# Shaping a nanobody against a helix-turn-helix protein

An arginine, long and positively charged, sits on a strand of the target, in a site where hydrophobic side chains neighbour several acidic ones. The target is an HTH domain-containing protein from Halococcus thailandensis, possibly just one domain of it, and the binder is a nanobody.

Target sequence: MIPVTEERDDEGQYSSSWSEADFLEALREFDGVAGTRDVAERVGCSRKTAYRWLTDLAEKNEIDQRTAGRELIWLLAEDG

Starting nanobody: QVQLQESGGGLVQAGGSLRLSCAGSGRTSDIQVNAWFRQAPGKEREFVSSIFPSDGSTVYRDSVKGRFTIARDNAANAVYLQMNSLKPEDTAVYYCAAYAAGKSGLYWGQGTQVTVSS

A model of the two together, with the target as the first chain:
């Protein structure tokens, strides 16, 4: 049985058990358009953890980040 | 909660244009993103374009940039996709979608067929 990824609070002691693939897959499951909370719940991590991973992906131009009011919305970039 | 209805699909020759419309009803004030997707036979549904009602910003799939324009009429709660310089590879069922506060995932319309002949 593969261990379930544990989430620690903002200190993130076990957050390194996740990968970029986990967040990309969660976003794909939302048809490429989702808020941070939706991604976090699908991955099984805190919103802060999801924000960190999603921001890193956006900095790499793997996904887009856009603001909708006070919410952040993540969009899966077209993959070549 | 939110209902979406597409219209404007049809048959057009390559190089031609079509304008798709998407009428929204229900709790449309919760919509944070309007989007168009498409699905060609035997392929997975793919993102085409989105518009953010809050600031009017847009996102486009690379292959449609410069040819397609998404627009939103906030008063009518309608979304449009102007498709110019159409190519046979644009042939697909086009779906209107909306991401709204308080719902996980997207609301979807029923789809409208676009066929581009060579």
């Amino acid at each position: 049985m593969i261990p379930v990824t544990e989430e620690r609070d903002d200190e993130g002691q076990y957050s390194s058990s996740w990968s970029e693939a986990d967040f990309l897959e969660a976003l794909r499951e939302f048809d490429g358009v989702a808020g941070t909370r939706d991604v976090a719940e699908r991955v099984g991590c805190s919103r802060k953890t999801a924000y960190r991973w999603l921001t890193d992906l956006a900095e790499k131009n793997e996904i887009d980040q856009r603001t909708a009011g006070r919410e952040l919305i993540w969009l899966l970039a077209e993959d070549g | 909660q939110v209902q979406l209805q597409e219209s404007g699909g049809g048959l057009v020759q390559a190089g031609g244009s079509l304008r798709l419309s998407c009428a929204g009803s229900g709790r449309t004030s919760d919509i944070q993103v309007n989007a168009w997707f498409r699905q060609a036979p035997g392929k997975e549904r793919e993102f085409v374009s989105s518009i953010f009602p809050s600031d009017g910003s847009t996102v486009y799939r690379d292959s449609v940039k410069g040819r397609f324009t998404i627009a939103r009429d906030n008063a009518a709660n309608a979304v449009y996709l102007q498709m110019n310089s159409l190519k046979p590879e644009d042939t697909a069922v086009y779906y209107c979608a909306a991401y709204a506060a308080g719902k996980s995932g997207l609301y979807w319309g029923q789809g409208t067929q676009v066929t581009v002949s060579s």

All structures here are predicted, and every verdict on binding is computed from their interfaces rather than measured. Numbering is sequential along each chain, not by an antibody scheme. Residues belong to the binder unless marked as the target's.

## 1. Ser54Trp + Val59Trp

Two tryptophans enter CDR2, where Ser54 grazes target Thr67 to Gly69 and Val59 grazes target Asp64, Arg66 and Leu75. The pair is predicted to be severely damaging. No reliable pose emerges, perhaps because one or both rings lack room.

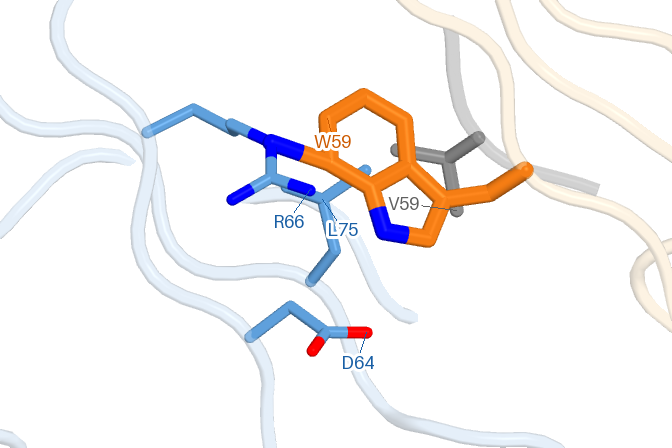
Val59Trp by target Asp64, Arg66 and Leu75, with the old side chain gray, the new one orange and the target blue. These views use one predicted model apiece and draw its polar contacts as dashes; a bond that most other predictions lack is treated as absent in the text.

## 2. Ser50Leu + Gly105Asn

Ser50 in CDR2 brushes target Leu75, and Gly105 in CDR3 brushes target Phe30 and Asp38. Enlarging both is predicted to be very damaging. The binder has no dependable placement; crowding or lost glycine flexibility could be responsible.

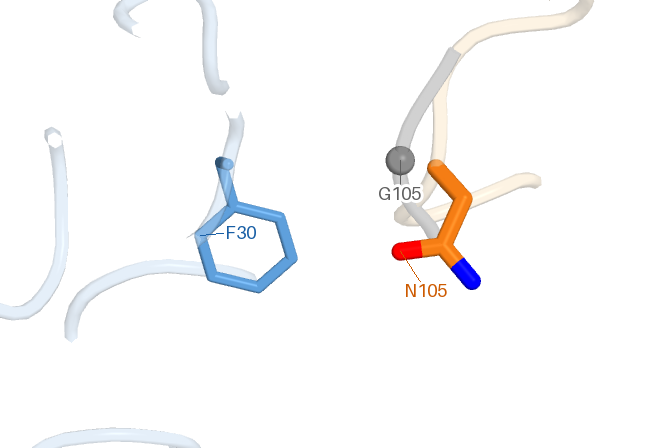
Gly105Asn near target Phe30, overlaid on the earlier pose.

## 3. Val33Ala + Ser57Leu

The binder's Val33, in CDR1, rests on target Val33 and Ile73, while Ser57 in CDR2 skims target Arg66. This candidate is predicted to be badly damaging, with no trustworthy pose. Alanine may leave the hydrophobic patch underfilled, though the leucine could also contribute.

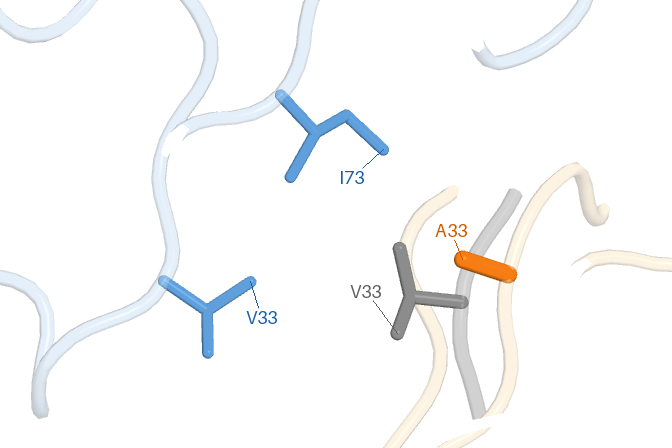
Val33Ala opposite target Val33 and Ile73.

## 4. Phe52Asn + Val59Arg

Phe52 in CDR2 covers target Arg66, Ile73 and Leu75, and Val59 lies at the edge of that surface. These polar replacements are predicted to be severely damaging. The complex becomes uncertain, plausibly because hydrophobic cover is lost or a positive charge approaches target Arg66.

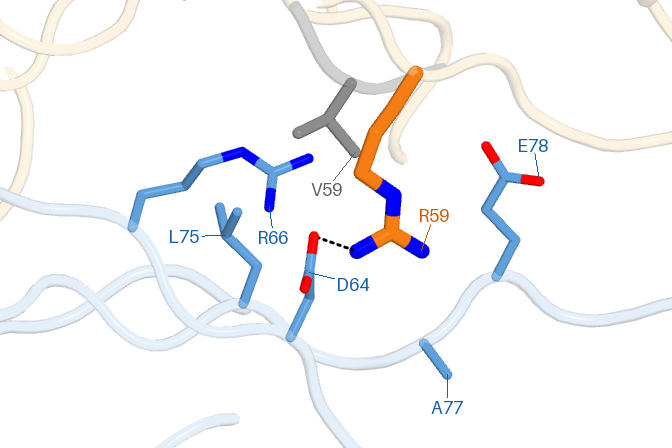
Val59Arg near target Asp64, Arg66 and Leu75.

## 5. Ser104Asn + Leu106Val

In CDR3, Ser104 lightly touches target Phe30 and Asp38, and Leu106 leans on target Asp31. Together the edits are predicted to be highly damaging. Without a credible pose, neither can be singled out.

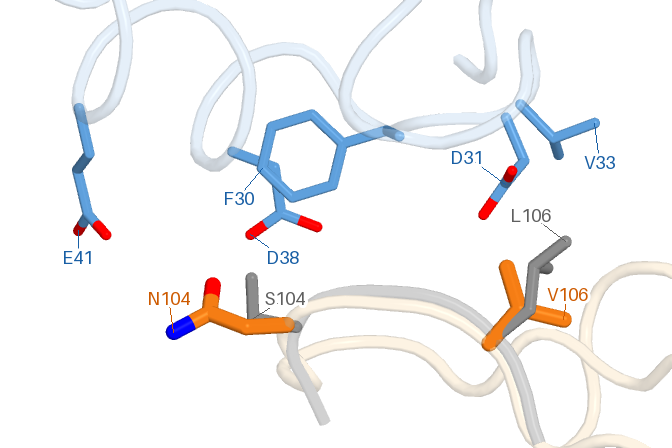
Ser104Asn + Leu106Val near target Phe30, Asp31 and Asp38, overlaid on the earlier pose.

## 6. Tyr99Ala + Leu106Ile

Tyr99 in CDR3 lies against target Val33, Ala34 and Ile73, and hydrogen-bonds to target Asp38 and the target's Gly35 backbone. Leu106 contacts target Asp31. The combination is predicted to be severely damaging, leaving no settled complex. Losing both ring and hydroxyl is the likelier cause.

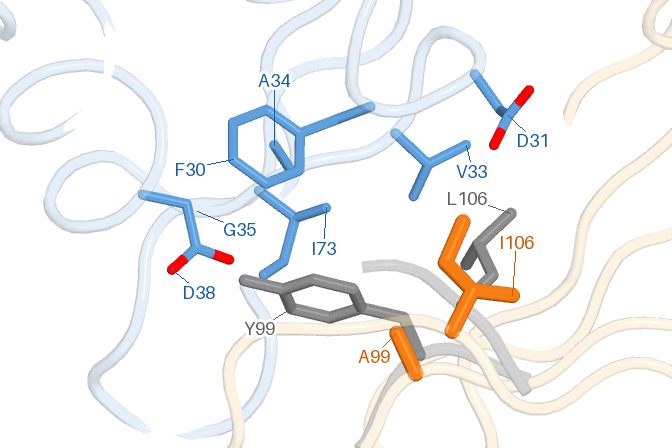
Tyr99Ala + Leu106Ile near target Asp31, Val33, Asp38 and Ile73, overlaid on the earlier pose.

## 7. Val59Tyr + Leu106Ile

Val59, just reaching target Asp64, Arg66 and Leu75, becomes aromatic, while Leu106, on target Asp31, becomes isoleucine. Again the result is predicted to be very damaging. No convincing pose forms, and either added bulk or altered branching could be at fault.

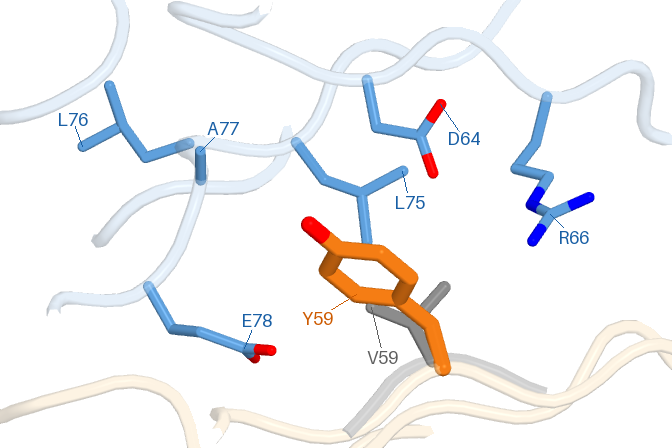
Val59Tyr near target Asp64, Arg66 and Leu75.

## 8. Lys103Glu

This edit reverses the charge of a CDR3 residue that only grazes target Asp38. It is predicted to be strongly advantageous and gives the best design so far.

Glu103 also only grazes that aspartate. Elsewhere, Tyr99 trades its hydrogen bond to target Asp38 for one to target Glu71 and leaves target Ala34. Framework residues Phe47 and Asp62 gain packing on target Ala77 and Glu78, respectively. Local contacts do not explain the gain, since an acid near an acid should be unfavourable; the loop may simply settle differently.

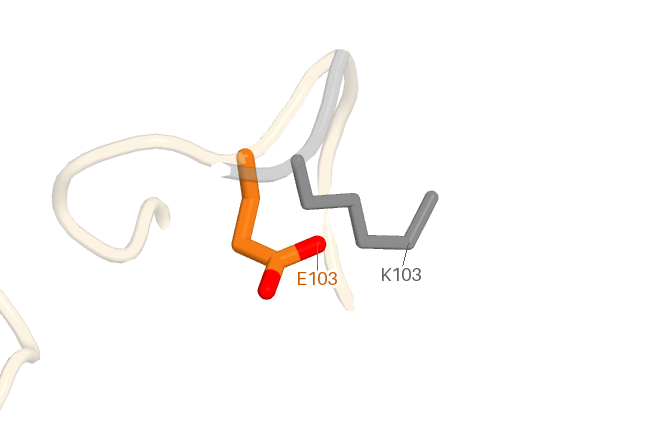
Lys103Glu, with no target residue close enough to draw.

## 9. Phe52Val + Ala100Leu

With Glu103 carried forward, the ring on target Arg66, Ile73 and Leu75 shrinks to valine. Ala100 in CDR3, which has no steady target contact, becomes leucine. The pair is predicted to be clearly advantageous and becomes the best design so far.

Val52 sits on target Arg66 and Ala68, while Leu100 still has no steady partner. Thr58 makes a backbone hydrogen bond to target Arg66, Arg61 bonds to the target's Ala77 backbone, and Tyr99 loses packing on target Glu71. A compact hydrophobe may seat CDR2 better, but the two edits cannot be separated.

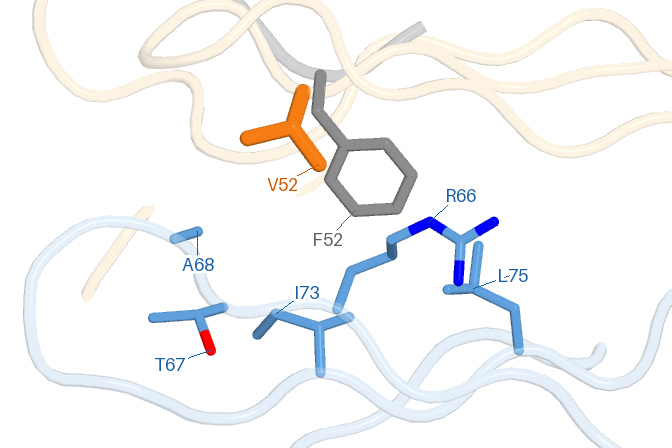
Phe52Val near target Arg66, Ala68, Ile73 and Leu75.

## 10. Tyr99Thr + Leu106Phe

Tyr99 now contacts target Val33, Ile73 and the Gly35 backbone, and Leu106 rests on target Val33. Removing one ring and adding another is predicted to be severely damaging. No firm pose remains, suggesting that phenylalanine here cannot stand in for the tyrosine.

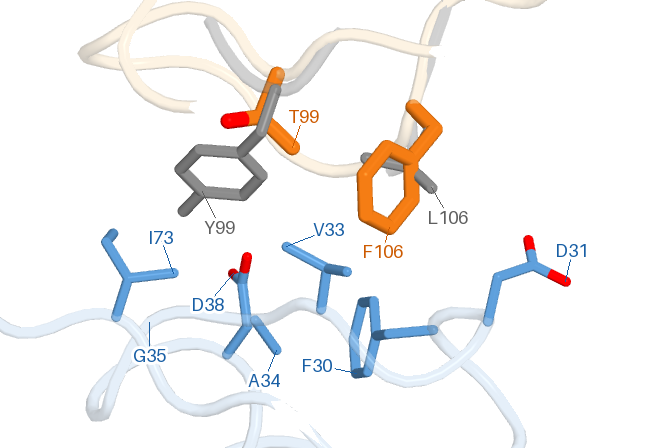
Tyr99Thr + Leu106Phe near target Val33, Gly35 and Ile73, overlaid on the earlier pose.

## 11. Val59Tyr + Glu103Arg

Val59 now presses on target Asp64 and Arg66, while Glu103 skims target Asp38. This candidate is predicted to be very damaging and has no reliable placement. It enlarges position 59 and undoes the helpful charge reversal; either might suffice.

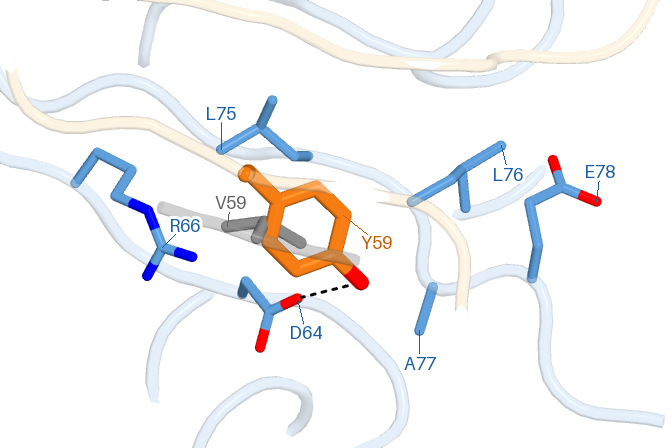
Val59Tyr beside target Asp64, Arg66 and Leu75.

## 12. Gln32Leu + Val33Ile

In CDR1, Gln32 rests on target Ala68 and hydrogen-bonds to its backbone, and the binder's Val33 contacts target Ile73. These edits are predicted to be plainly advantageous, and both join the best design so far.

Leu32 spans target Ala68, Glu71 and Ile73, while Ile33 reaches target Ile73 and Leu75. Gly102 gains a backbone hydrogen bond to target Glu71. Broader hydrophobic cover probably outweighs the glutamine's lost bond, though neither edit is tested alone.

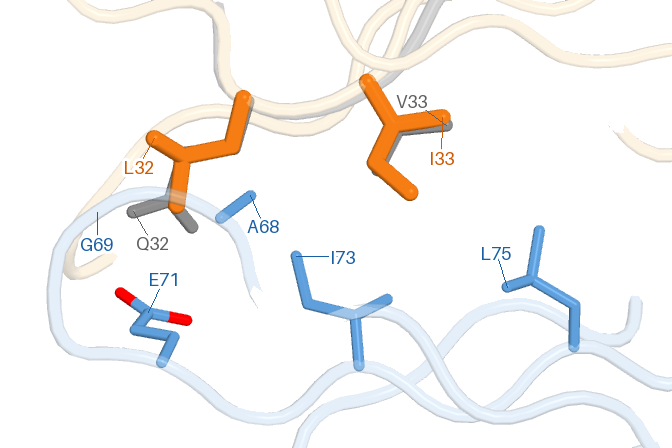
Gln32Leu + Val33Ile by target Ala68, Glu71, Ile73 and Leu75.

## 13. Leu32Ser + Leu106Tyr

Leu32 covers target Ala68, Glu71 and Ile73, and Leu106 contacts target Val33. Replacing both is predicted to be severely damaging. The pose is no longer dependable, perhaps because serine is too small to maintain that cover or tyrosine fits poorly.

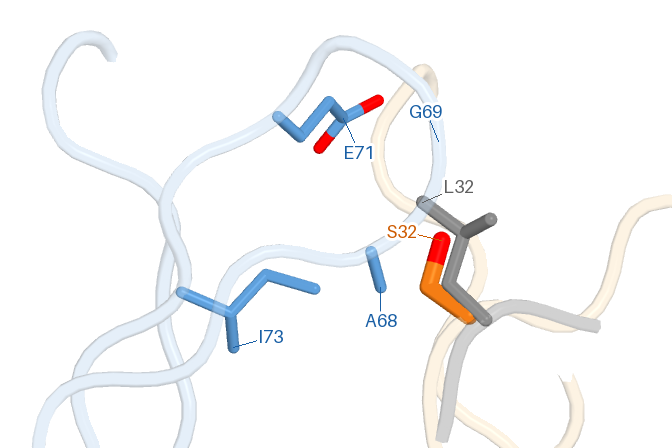
Leu32Ser near target Ala68, Glu71 and Ile73, overlaid on the earlier pose.

## 14. Val52Tyr + Leu106Ser

Val52, on target Arg66 and Ala68, grows, while Leu106, on target Val33, shrinks. The exchange is predicted to be highly damaging, with no credible complex. Position 52 held a ring at the start, so losing the leucine is at least as plausible a cause.

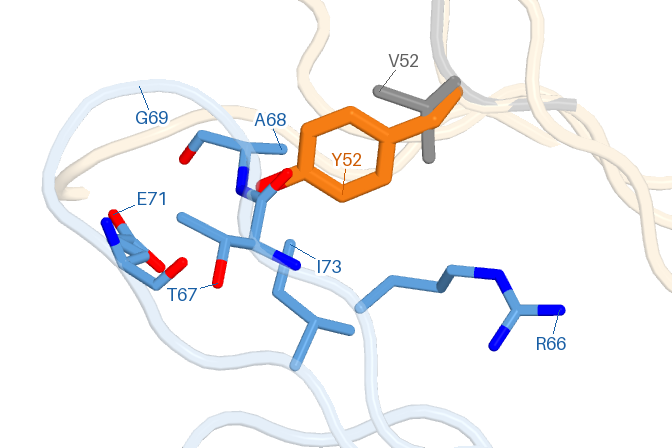
Val52Tyr near target Arg66 and Ala68, overlaid on the earlier pose.

## 15. Ser50Thr + Ser104Tyr

Ser50 brushes target Leu75, and Ser104 now hydrogen-bonds to target Asp38. Enlarging these serines is predicted to be severely damaging.

New contacts do form: Thr50 and Val59 meet target Leu75, and Tyr104 lies on target Phe30 and Asp38 and bonds to target Arg42. However, Leu32 leaves target Ile73, Phe47 leaves target Leu75, and Arg61 loses its bond to target Ala77. The added bulk may shift the binder off better contacts.

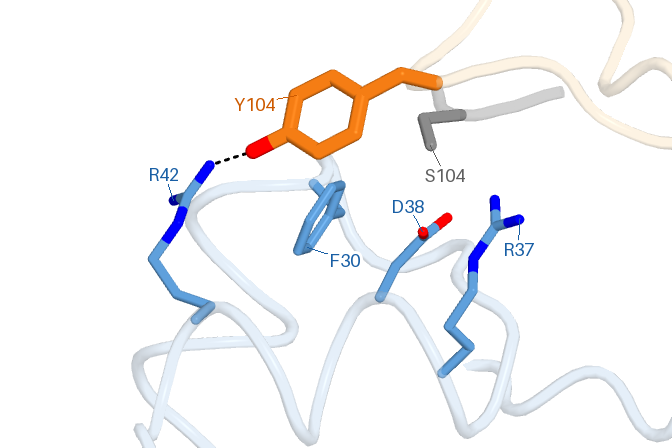
Ser104Tyr among target Phe30, Asp38 and Arg42.

## 16. Leu106His

Here the leucine on target Val33 changes alone. Histidine is predicted to be clearly damaging.

It keeps that contact and hydrogen-bonds to the backbone of target Phe30 and Val33, while Phe47 and Val59 gain packing. But Tyr99 leaves target Val33, and both Tyr99 and Gly102 lose their bonds to target Glu71. The new bonds seem to come at the expense of the rest of CDR3.

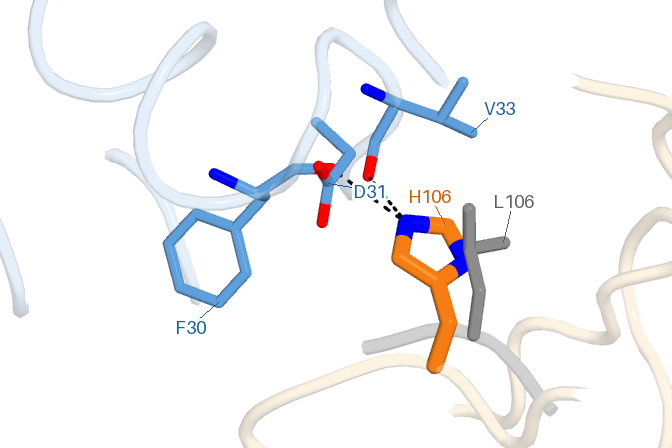
Leu106His by target Phe30, Asp31 and Val33.

## 17. Tyr99Thr

Tyr99 lies on target Val33 and Ile73 and hydrogen-bonds to target Glu71. Threonine, with no accompanying edit, is predicted to be severely damaging. No trustworthy pose survives, presumably because its short side chain can neither cover the patch nor reach the acid.

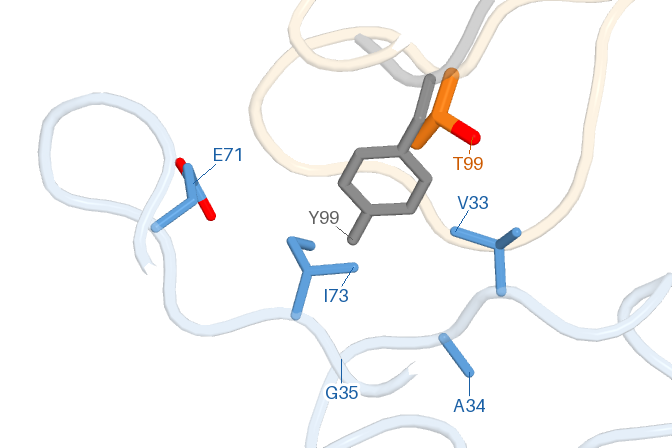
Tyr99Thr near target Val33, Glu71 and Ile73.

## 18. Gly102Asn

Gly102 in CDR3 hydrogen-bonds to target Glu71 through its backbone. Asparagine is predicted to be tolerated, with essentially no change, so glycine stays. The bond persists, probably because it needs no side chain, and Val59 adds packing on target Arg66.

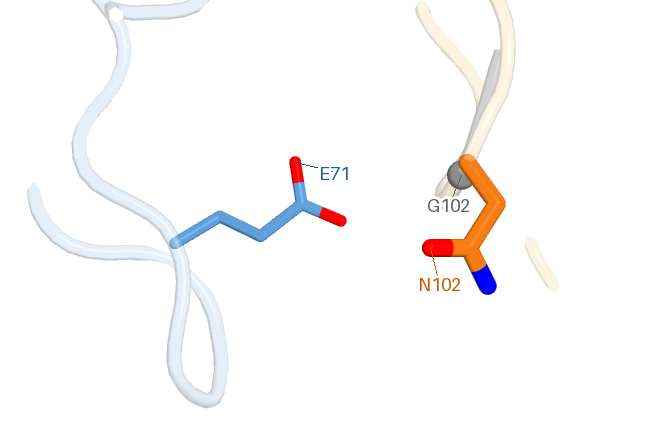
Gly102Asn beside target Glu71.

## What this target wants

The overall best is candidate 12, carrying Gln32Leu + Val33Ile + Phe52Val + Ala100Leu + Lys103Glu. Its interface is confidently modelled, and it is predicted to bind far better than the start.

Final nanobody: QVQLQESGGGLVQAGGSLRLSCAGSGRTSDILINAWFRQAPGKEREFVSSIVPSDGSTVYRDSVKGRFTIARDNAANAVYLQMNSLKPEDTAVYYCAAYLAGESGLYWGQGTQVTVSS

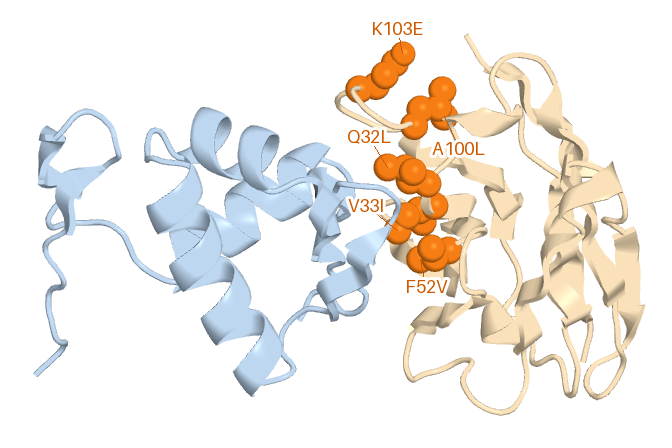
The final complex, with the target pale blue, the binder pale orange and the changed side chains as orange spheres.

The predictions favor aliphatic cover of the target's strands: Leu32 and Ile33 around target Ile73, Val52 on target Arg66 and Ala68, and Leu106 on target Val33. Tyr99 has the clearest support, its ring on target Val33 and Ile73 and its hydroxyl on target Glu71. Glutamate is favored at 103, for reasons the contacts leave open.

Around this core, Ser104 bonds to target Asp38, and the backbones of Thr58 and Gly102 bond to target Arg66 and Glu71. The unedited framework also contributes: Phe37 and Trp108 rest on target Asp31, Phe47 covers target Leu75 and Ala77, and Arg45 and Arg61 form salt bridges with target Asp31 and Glu78, respectively.

The predictions argue against shortening Tyr99 or replacing Leu106. They also disfavor larger residues at 50, 59 and 104 and smaller ones at 32 and 33, although that evidence comes only from paired edits. Extra contacts appear to be a poor trade when they displace those already holding the core.